# Design review: a minibinder for the RlpA surface around Y84

The target is the probable endolytic peptidoglycan transglycosylase RlpA from Bacteroidota, a member of a family associated with the bacterial cell wall. The site poses a mixed chemical problem. Aromatic residues Y29, Y30 and Y84 offer broad surfaces to pack against, but they sit among positive charges (K55, K56, R81, R88), negative ones (D80, D91) and small polar residues such as S28, S31 and N33. A binder has to cover the rings and L34 without leaving the charged and polar groups poorly matched.

Structures and binding changes alike are the output of a computational model; none of them was observed in an experiment.

Target sequence: MKKFLYLFVTIIVFTSCGKYVTKTGKASYYSDNLRGNKTANGERYQPSEYTAAHKKLPFNTTVKVTNLNNNKTVTVRINDRGPYVSGRIIDLSKAAAKELGMLNSGVVNVKIKYKRKNQ

The starting binder is a 73-residue minibinder: QITKDNATIEYDEDDQMLYVVAPKPFDLKIGDLIEYEKDDGEILIQRLIHKTQHIDEHGEDTYQYAFEYVPGQ

The predicted pose of the binder on its target:
Amino acid sequence: MKKFLYLFVTIIVFTSCGKYVTKTGKASYYSDNLRGNKTANGERYQPSEYTAAHKKLPFNTTVKVTNLNNNKTVTVRINDRGPYVSGRIIDLSKAAAKELGMLNSGVVNVKIKYKRKNQ
Amino acid sequence: QITKDNATIEYDEDDQMLYVVAPKPFDLKIGDLIEYEKDDGEILIQRLIHKTQHIDEHGEDTYQYAFEYVPGQ
């Protein structure tokens, strides 16, 4: 019985899948005037839900957002497009922005973390 | 009328998207067409596909628009 044969099979089975991406930039949150308006994925904006806008991430991507000023975090689901302001990478529902402690600031520096889908 | 005096205008060559950000809203509806002149003089027809309004650093609304390129228009 050859012990090297078992080692070769074990190596083949360990293929990595999925990668996490971390990005930094600015975040804001939705104007109250948008309550009930359609988002880009066809849902309606509900300020109490933990949702967000991103320019390009697939809809329903889960994103962890960290406020870099206070280290608070929130997890949101992408259901909309935008923001379109240079340097702004994500805009949050009001509930998510409140949990991040950013309502008084309007705009904060954030880190976002999400799982990239393989092509 | 969208101008550099009343909006920030960015064109992304990679996705052929035009982005407009303004302190005041334009009278635009989803599906509206506009002409965008590139730096080389090429005129692109662009269709409004999304508009939104989010809070700025001063607690004021910003009005934001995304347009996609329309071939053969």

In its modelled complex, the binder's strand 4 does much of the work. Q53 and I55 pair with the target backbone at S31 and Y29, H50 reaches D80 and Y84, and H54 meets Y29, Y30 and D91. On neighboring strands, Y19, V21, Q64 and A66 surround the target's Y84. D15 forms a salt bridge with K56, D61 hydrogen-bonds to S31, and E57 rests on V107.

1. The first candidate carried the replacement A66->F, on strand 5. It was predicted to be strongly deleterious, and the parent sequence stayed as it was. A66 had packed its small side chain against the target's Y84. With F66, the model no longer gave a reliable placement at the interface. Phenylalanine is aromatic like Y84, but it is much larger than alanine, and the likely problem is a lack of room.

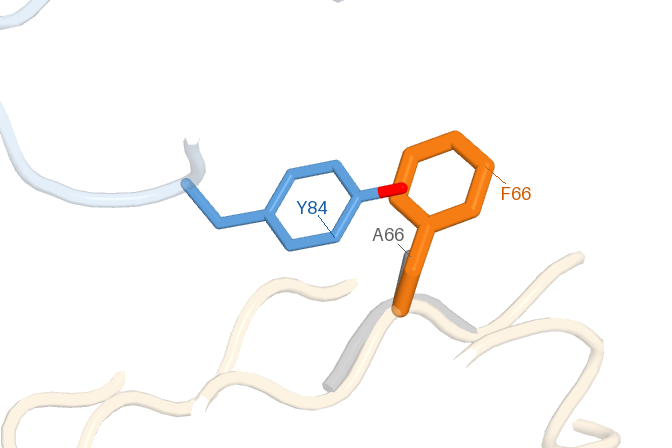
A66->F beside target residue Y84, with the old side chain in gray, the new one in orange and the target in blue. The close-ups each come from a single predicted structure, whose polar contacts are dashed; only those that persist from model to model count as bonds in the text.

2. The next candidate tested H50->E, on strand 4. It was expected to be a weaker binder, so the parent sequence was kept. H50 had hydrogen-bonded to the target's D80 and Y84 and packed on R81 and Y84. E50 had no dependable modelled position. A plausible reason is charge: glutamate is negative, and so is D80, one of the partners that histidine had engaged.

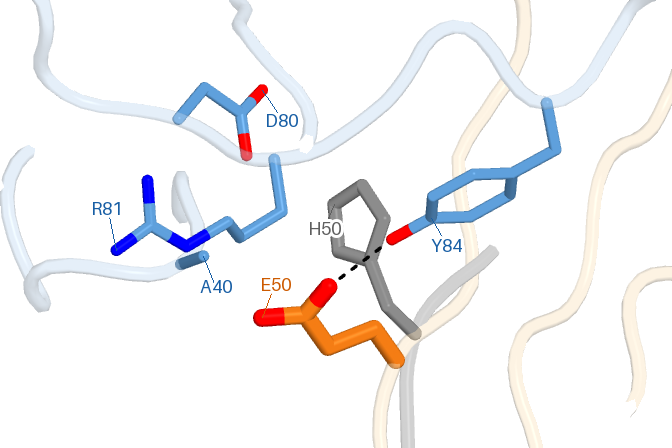
H50->E near target residues A40, D80, R81 and Y84.

3. I55->P was placed at the center of strand 4. It was computed to be neutral, and the parent sequence was not changed. The I55 backbone had hydrogen-bonded to S28, Y29 and R88, while its side chain packed on Y29 and S31. P55 kept only the packing on Y29 and the backbone bond to R88, and neighboring Q53 lost its contacts with S31. Proline lacks the backbone N-H of other residues, which fits the lost bonding, but the contacts do not explain why the prediction held steady.

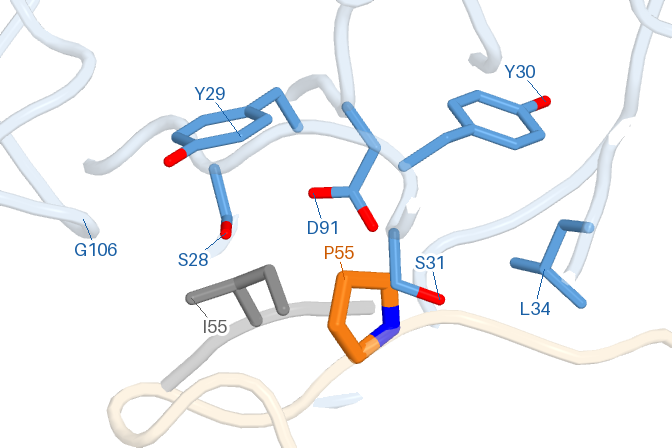
I55->P near target residues S28, Y29, S31 and D91.

4. The replacement E57->S fell in the loop after strand 4. Its predicted effect on binding was negligible, and E57 remained in the parent sequence. E57 had packed on the target's V107, whereas the shorter S57 packed on Y29. Q53 also lost its backbone pairing and packing with S31, and I55 lost its backbone bond to S28. Glutamate's charge had no modelled partner here, which may be why removing it cost little.

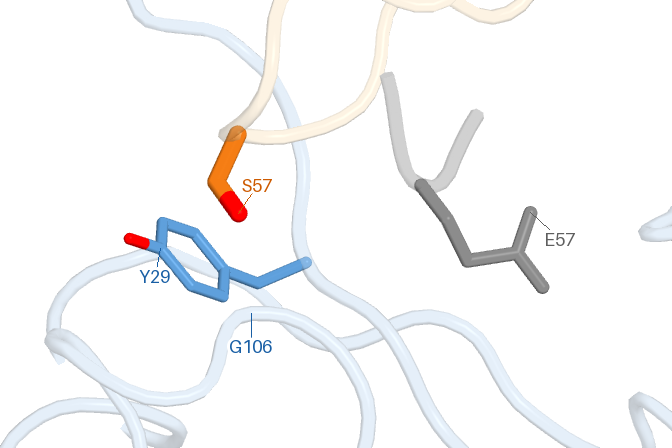
E57->S near target residues Y29 and G106.

5. E10->K reversed a charge on strand 1. The candidate was predicted to be neutral and was not carried forward. E10 had made only marginal contact with the target's S86, and K10 made no lasting contact at all. Elsewhere, I55 no longer packed on S31. With so little interaction at position 10 to begin with, a small effect is unsurprising, even for a full change of charge.

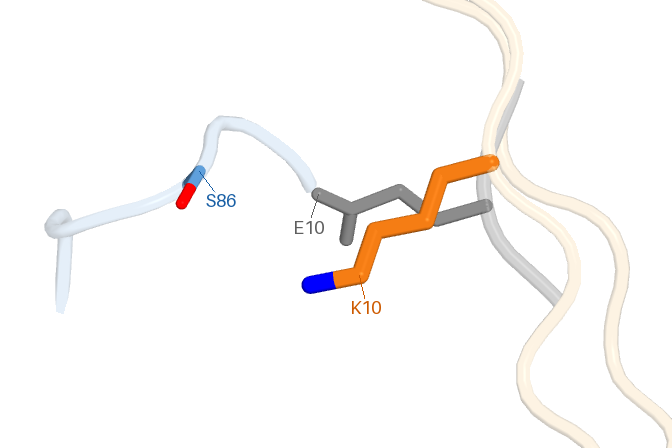
E10->K near target residue S86.

6. The replacement D12->P, also on strand 1, was computed to make no clear difference, and the parent sequence stood. Neither D12 nor P12 held a lasting contact with the target. The one recorded change was at D15, in the nearby loop, which gained a salt bridge with K55. That extra pairing of opposite charges did not translate into a predicted gain.

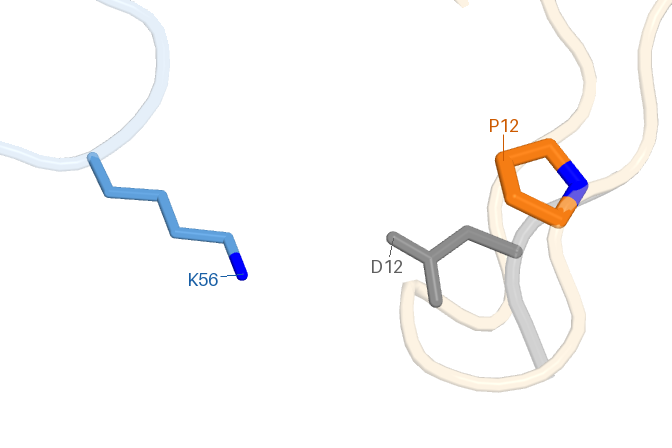
D12->P, with target residue K56 shown.

7. Q64->L exchanged a polar side chain on strand 5 for a nonpolar one of similar size. It was predicted to weaken binding greatly, and Q64 was retained. The Q64 side chain had hydrogen-bonded to the backbone of the target's Y84 while packing on Y84 and V85. L64 had no trustworthy modelled placement. Leucine's side chain cannot form hydrogen bonds, so the loss of that bond is the likeliest reason.

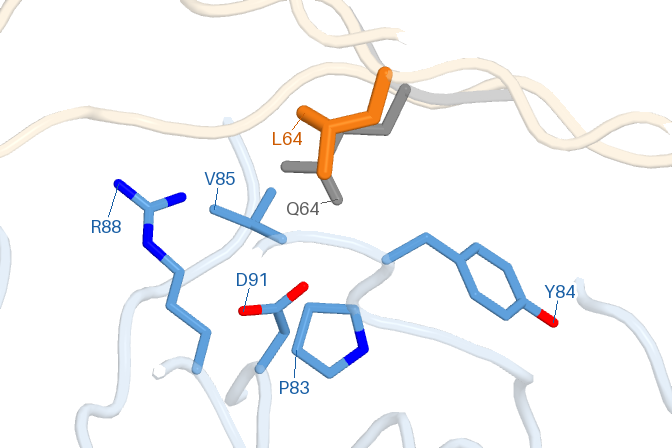
Q64->L near target residues P83, Y84, V85 and R88.

8. With D12->G, strand 1 was tested again at the position that had earlier received proline. This candidate too was predicted to be neutral, and D12 stayed. Neither the aspartate nor the glycine made a lasting contact with the target. Together, the two replacements suggest that the side chain at position 12 matters little to the modelled interface.

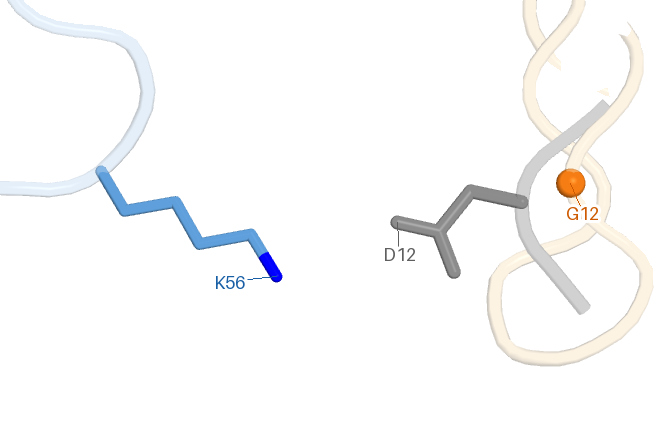
D12->G, with target residue K56 shown.

9. Q53->I changed a strand 4 residue facing S31 and L34. It was predicted to strengthen binding by a large margin, and the candidate became the new parent sequence. The listed contacts at the position did not change: I53 kept the backbone pairing with S31 and the packing on S31 and L34. H54 gained packing on P83. Isoleucine is nonpolar, so it probably suits the side chain of L34 better than glutamine's polar amide did.

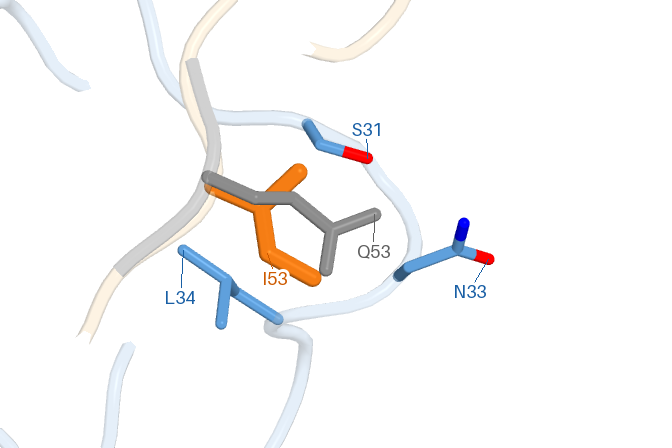
Q53->I near target residues S31, N33 and L34.

10. D61->E kept the negative charge on strand 5 but lengthened the side chain. It was expected to be a weaker binder, so D61 was retained. In the new parent sequence, D61 hydrogen-bonded to both S31 and N33. E61 kept both bonds and added packing on S31, so the contacts do not account for the decline. The extra length may simply fit less well.

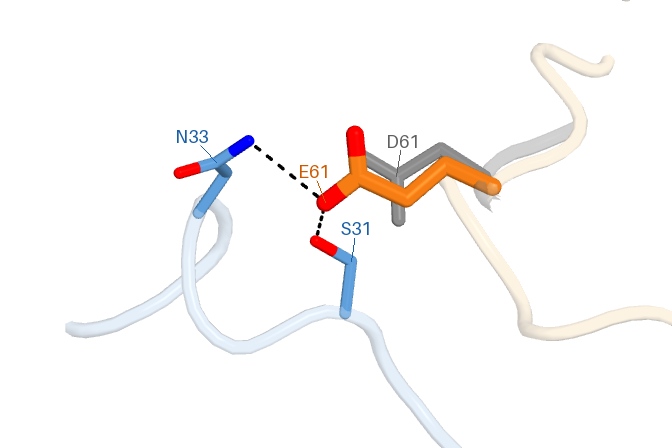
D61->E near target residues S31 and N33.

11. I53->G removed the side chain from the position changed two candidates earlier. It was computed to be unfavorable, and I53 stayed. G53 preserved the backbone pairing with S31 but lost the packing on S31 and L34. T52 gained packing on Y84, while D15 lost its salt bridge with K56 and H54 its packing on P83. The backbone bond alone was apparently not enough, and the missing nonpolar side chain is the simplest explanation.

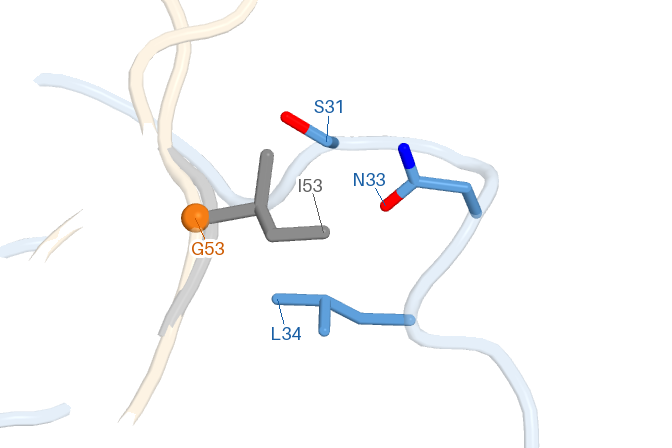
I53->G near target residues S31, N33 and L34.

12. Y19->H was made on strand 2. It was predicted to be severely deleterious, and the parent sequence kept its tyrosine. Y19 had packed on both K55 and Y84, but H19 reached only Y84. Three contacts elsewhere also disappeared: the D15 salt bridge with K56, the H50 hydrogen bond to Y84 and the H54 packing on P83. Histidine's smaller ring probably covers this part of the target less fully.

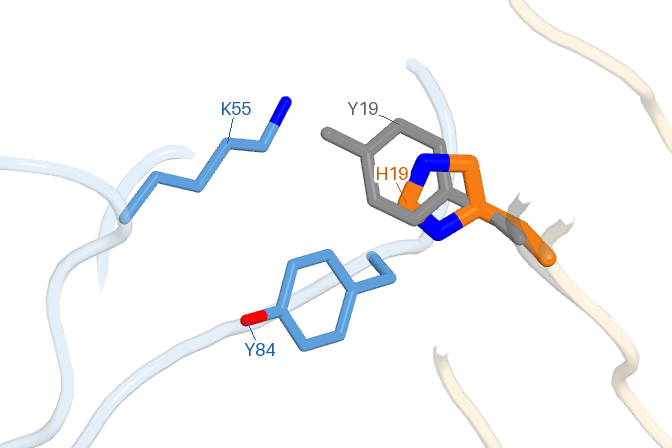
Y19->H near target residues K55 and Y84.

13. I53->M put another nonpolar side chain at position 53. It was predicted to weaken binding, and I53 was kept. M53 retained the backbone pairing with S31 and the packing on S31 and L34, and it even added packing on N33. The contact list therefore does not explain the loss. Methionine is longer and more flexible than isoleucine, so it may settle less favorably in the same place.

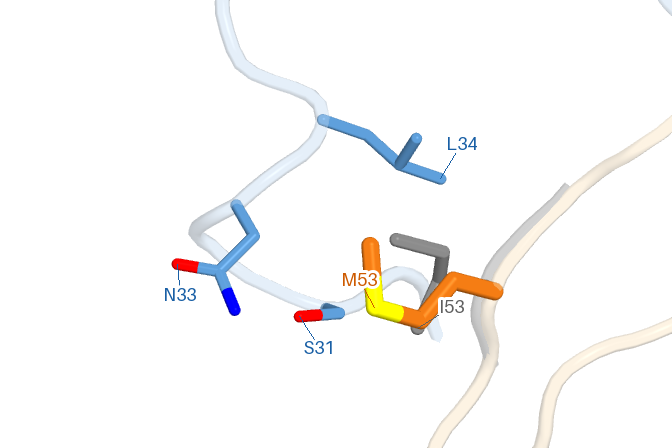
I53->M near target residues S31, N33 and L34.

14. T52->A trimmed a small polar side chain on strand 4. The candidate was computed to be unfavorable, and the threonine remained. T52 had only grazed the target's L34 and Y84, and A52 kept just the slight touch on L34. D15 also lost its salt bridge with K56. The decline may reflect the lost charge pairing more than the small change at position 52, but the two cannot be separated here.

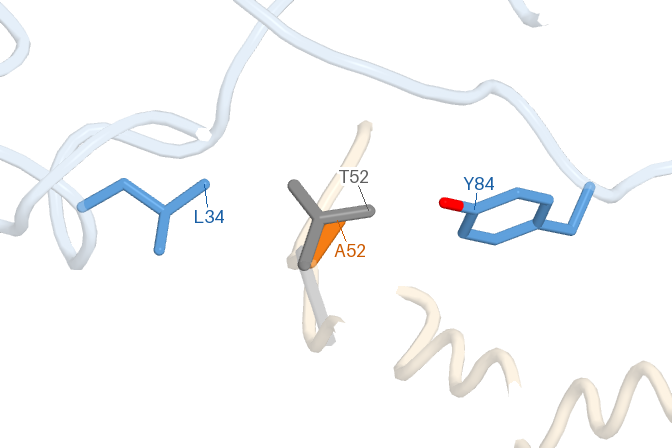
T52->A near target residues L34 and Y84.

15. Y65->M replaced an aromatic side chain on strand 5. It was predicted to have little effect, and the parent sequence was unchanged. Y65 had touched the target's Y84 only lightly, and M65 did the same. Since neither side chain was much engaged, the loss of the ring had little to disturb.

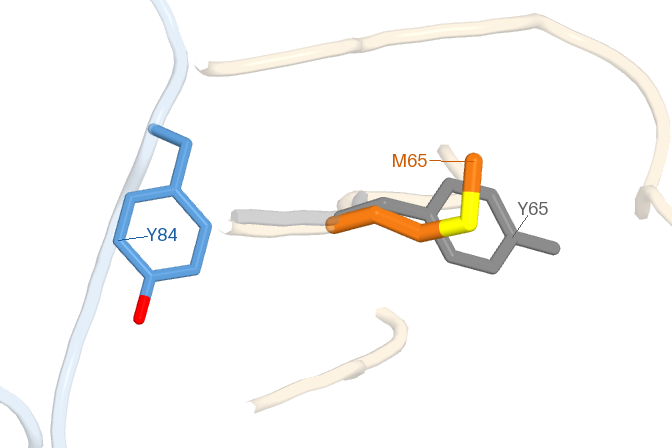
Y65->M near target residue Y84.

16. T62->S made a modest reduction in size on strand 5. The predicted binding was essentially unchanged, so T62 was left in place. T62 had brushed the target's R88, while S62 brushed V85 instead. Both residues are small and carry a hydroxyl group, and neither made a substantial contact.

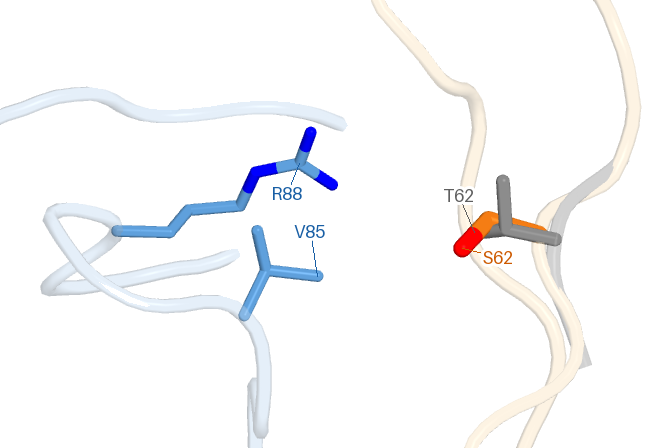
T62->S near target residues V85 and R88.

17. E10->K was tried a second time, now on the parent sequence containing I53. It was again computed to be neutral, and E10 was kept. As before, the glutamate's faint contact with S86 gave way to no lasting contact for the lysine. The repeat supports the view that the charge at position 10 has little influence on this modelled interface.

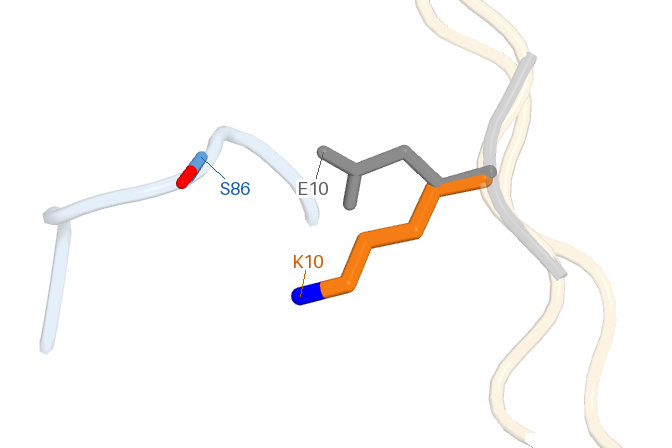
E10->K near target residue S86, in the I53 background.

18. G59->L added a sizable nonpolar side chain at the start of strand 5. It was expected to be a stronger binder, and it became the new parent sequence. G59 had no lasting contact with the target, whereas L59 packed on N104. Glycine has no side chain to offer, so the gain plausibly comes from covering target surface that had been left open.

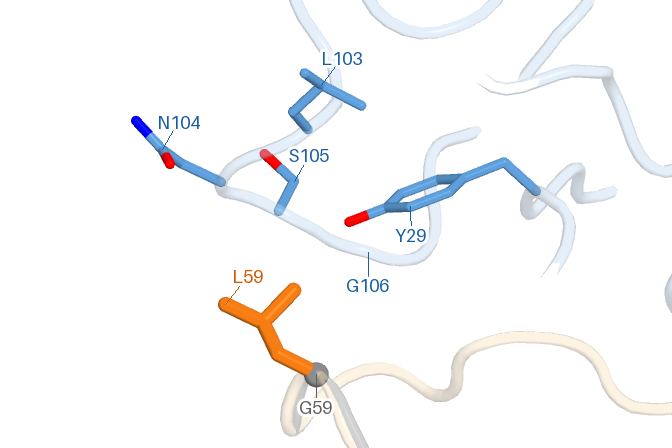
G59->L near target residues L103, N104, S105 and G106.

19. H54->T replaced an aromatic ring on strand 4 with a small, branched polar side chain. It was predicted to be beneficial, and the candidate was carried forward. H54 had packed on Y29, Y30, P83 and D91 and hydrogen-bonded to D91. T54 kept the packing on Y29, Y30 and D91, gave up P83, and hydrogen-bonded to R88 instead of D91. The I55 backbone bond to R88 was lost. Contacts were both gained and lost, so they do not settle the cause; the smaller side chain may simply fit better between the tyrosines.

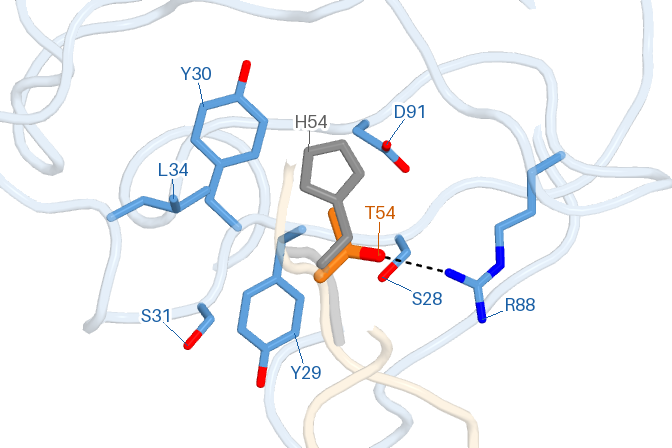
H54->T near target residues Y29, Y30, R88 and D91.

The best design overall was this last parent sequence, which combined Q53->I, G59->L and H54->T. It was predicted to bind far more strongly than the starting binder, with a confidently modelled interface.

Final sequence: QITKDNATIEYDEDDQMLYVVAPKPFDLKIGDLIEYEKDDGEILIQRLIHKTITIDEHLEDTYQYAFEYVPGQ

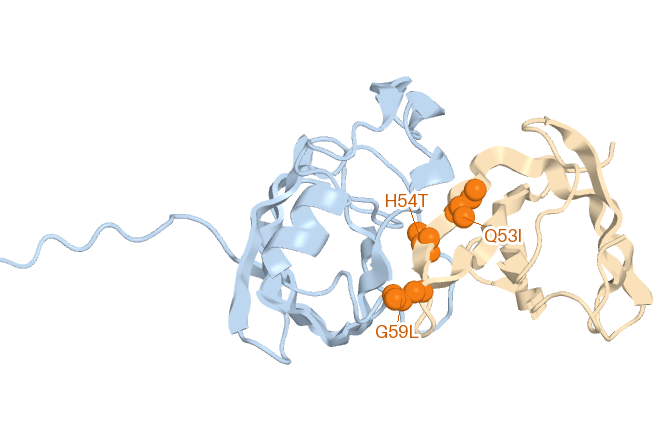
The whole final complex, with the target in pale blue, the binder in pale orange and the side chains that differ from the start as orange spheres.

What this target wants, as far as the predictions show, is a binder that packs closely around Y84 and L34 while still answering the polar groups nearby. Around Y84, the predictions favor a broad aromatic residue at position 19, a small one at 66, and at 64 a side chain that can both pack and hydrogen-bond to the Y84 backbone. Histidine suits position 50, beside D80; the negative glutamate did not.

Position 53 is the best tested. Isoleucine was favored over glutamine, glycine and methionine, which points to a compact, branched nonpolar side chain over S31 and L34. Threonine was favored over histidine at 54, near Y29, Y30 and R88, and leucine over glycine at 59, beside N104. At 61, aspartate was preferred to the longer glutamate for meeting S31 and N33.

The D15 salt bridge with K56 is worth preserving, though with some doubt: it vanished in several weaker candidates, always alongside another change, and D15 itself was never replaced. T52 is also best left alone.

Positions 10, 12, 57, 62 and 65 tolerated the replacements tried, as did 55, even with proline. They are the freer places to adjust other properties. The main things to avoid are extra bulk at 66, a negative charge at 50, a purely nonpolar side chain at 64 and a smaller ring at 19. A longer contact list is not a reliable guide either: E61 and M53 both added contacts and were still predicted to bind less well.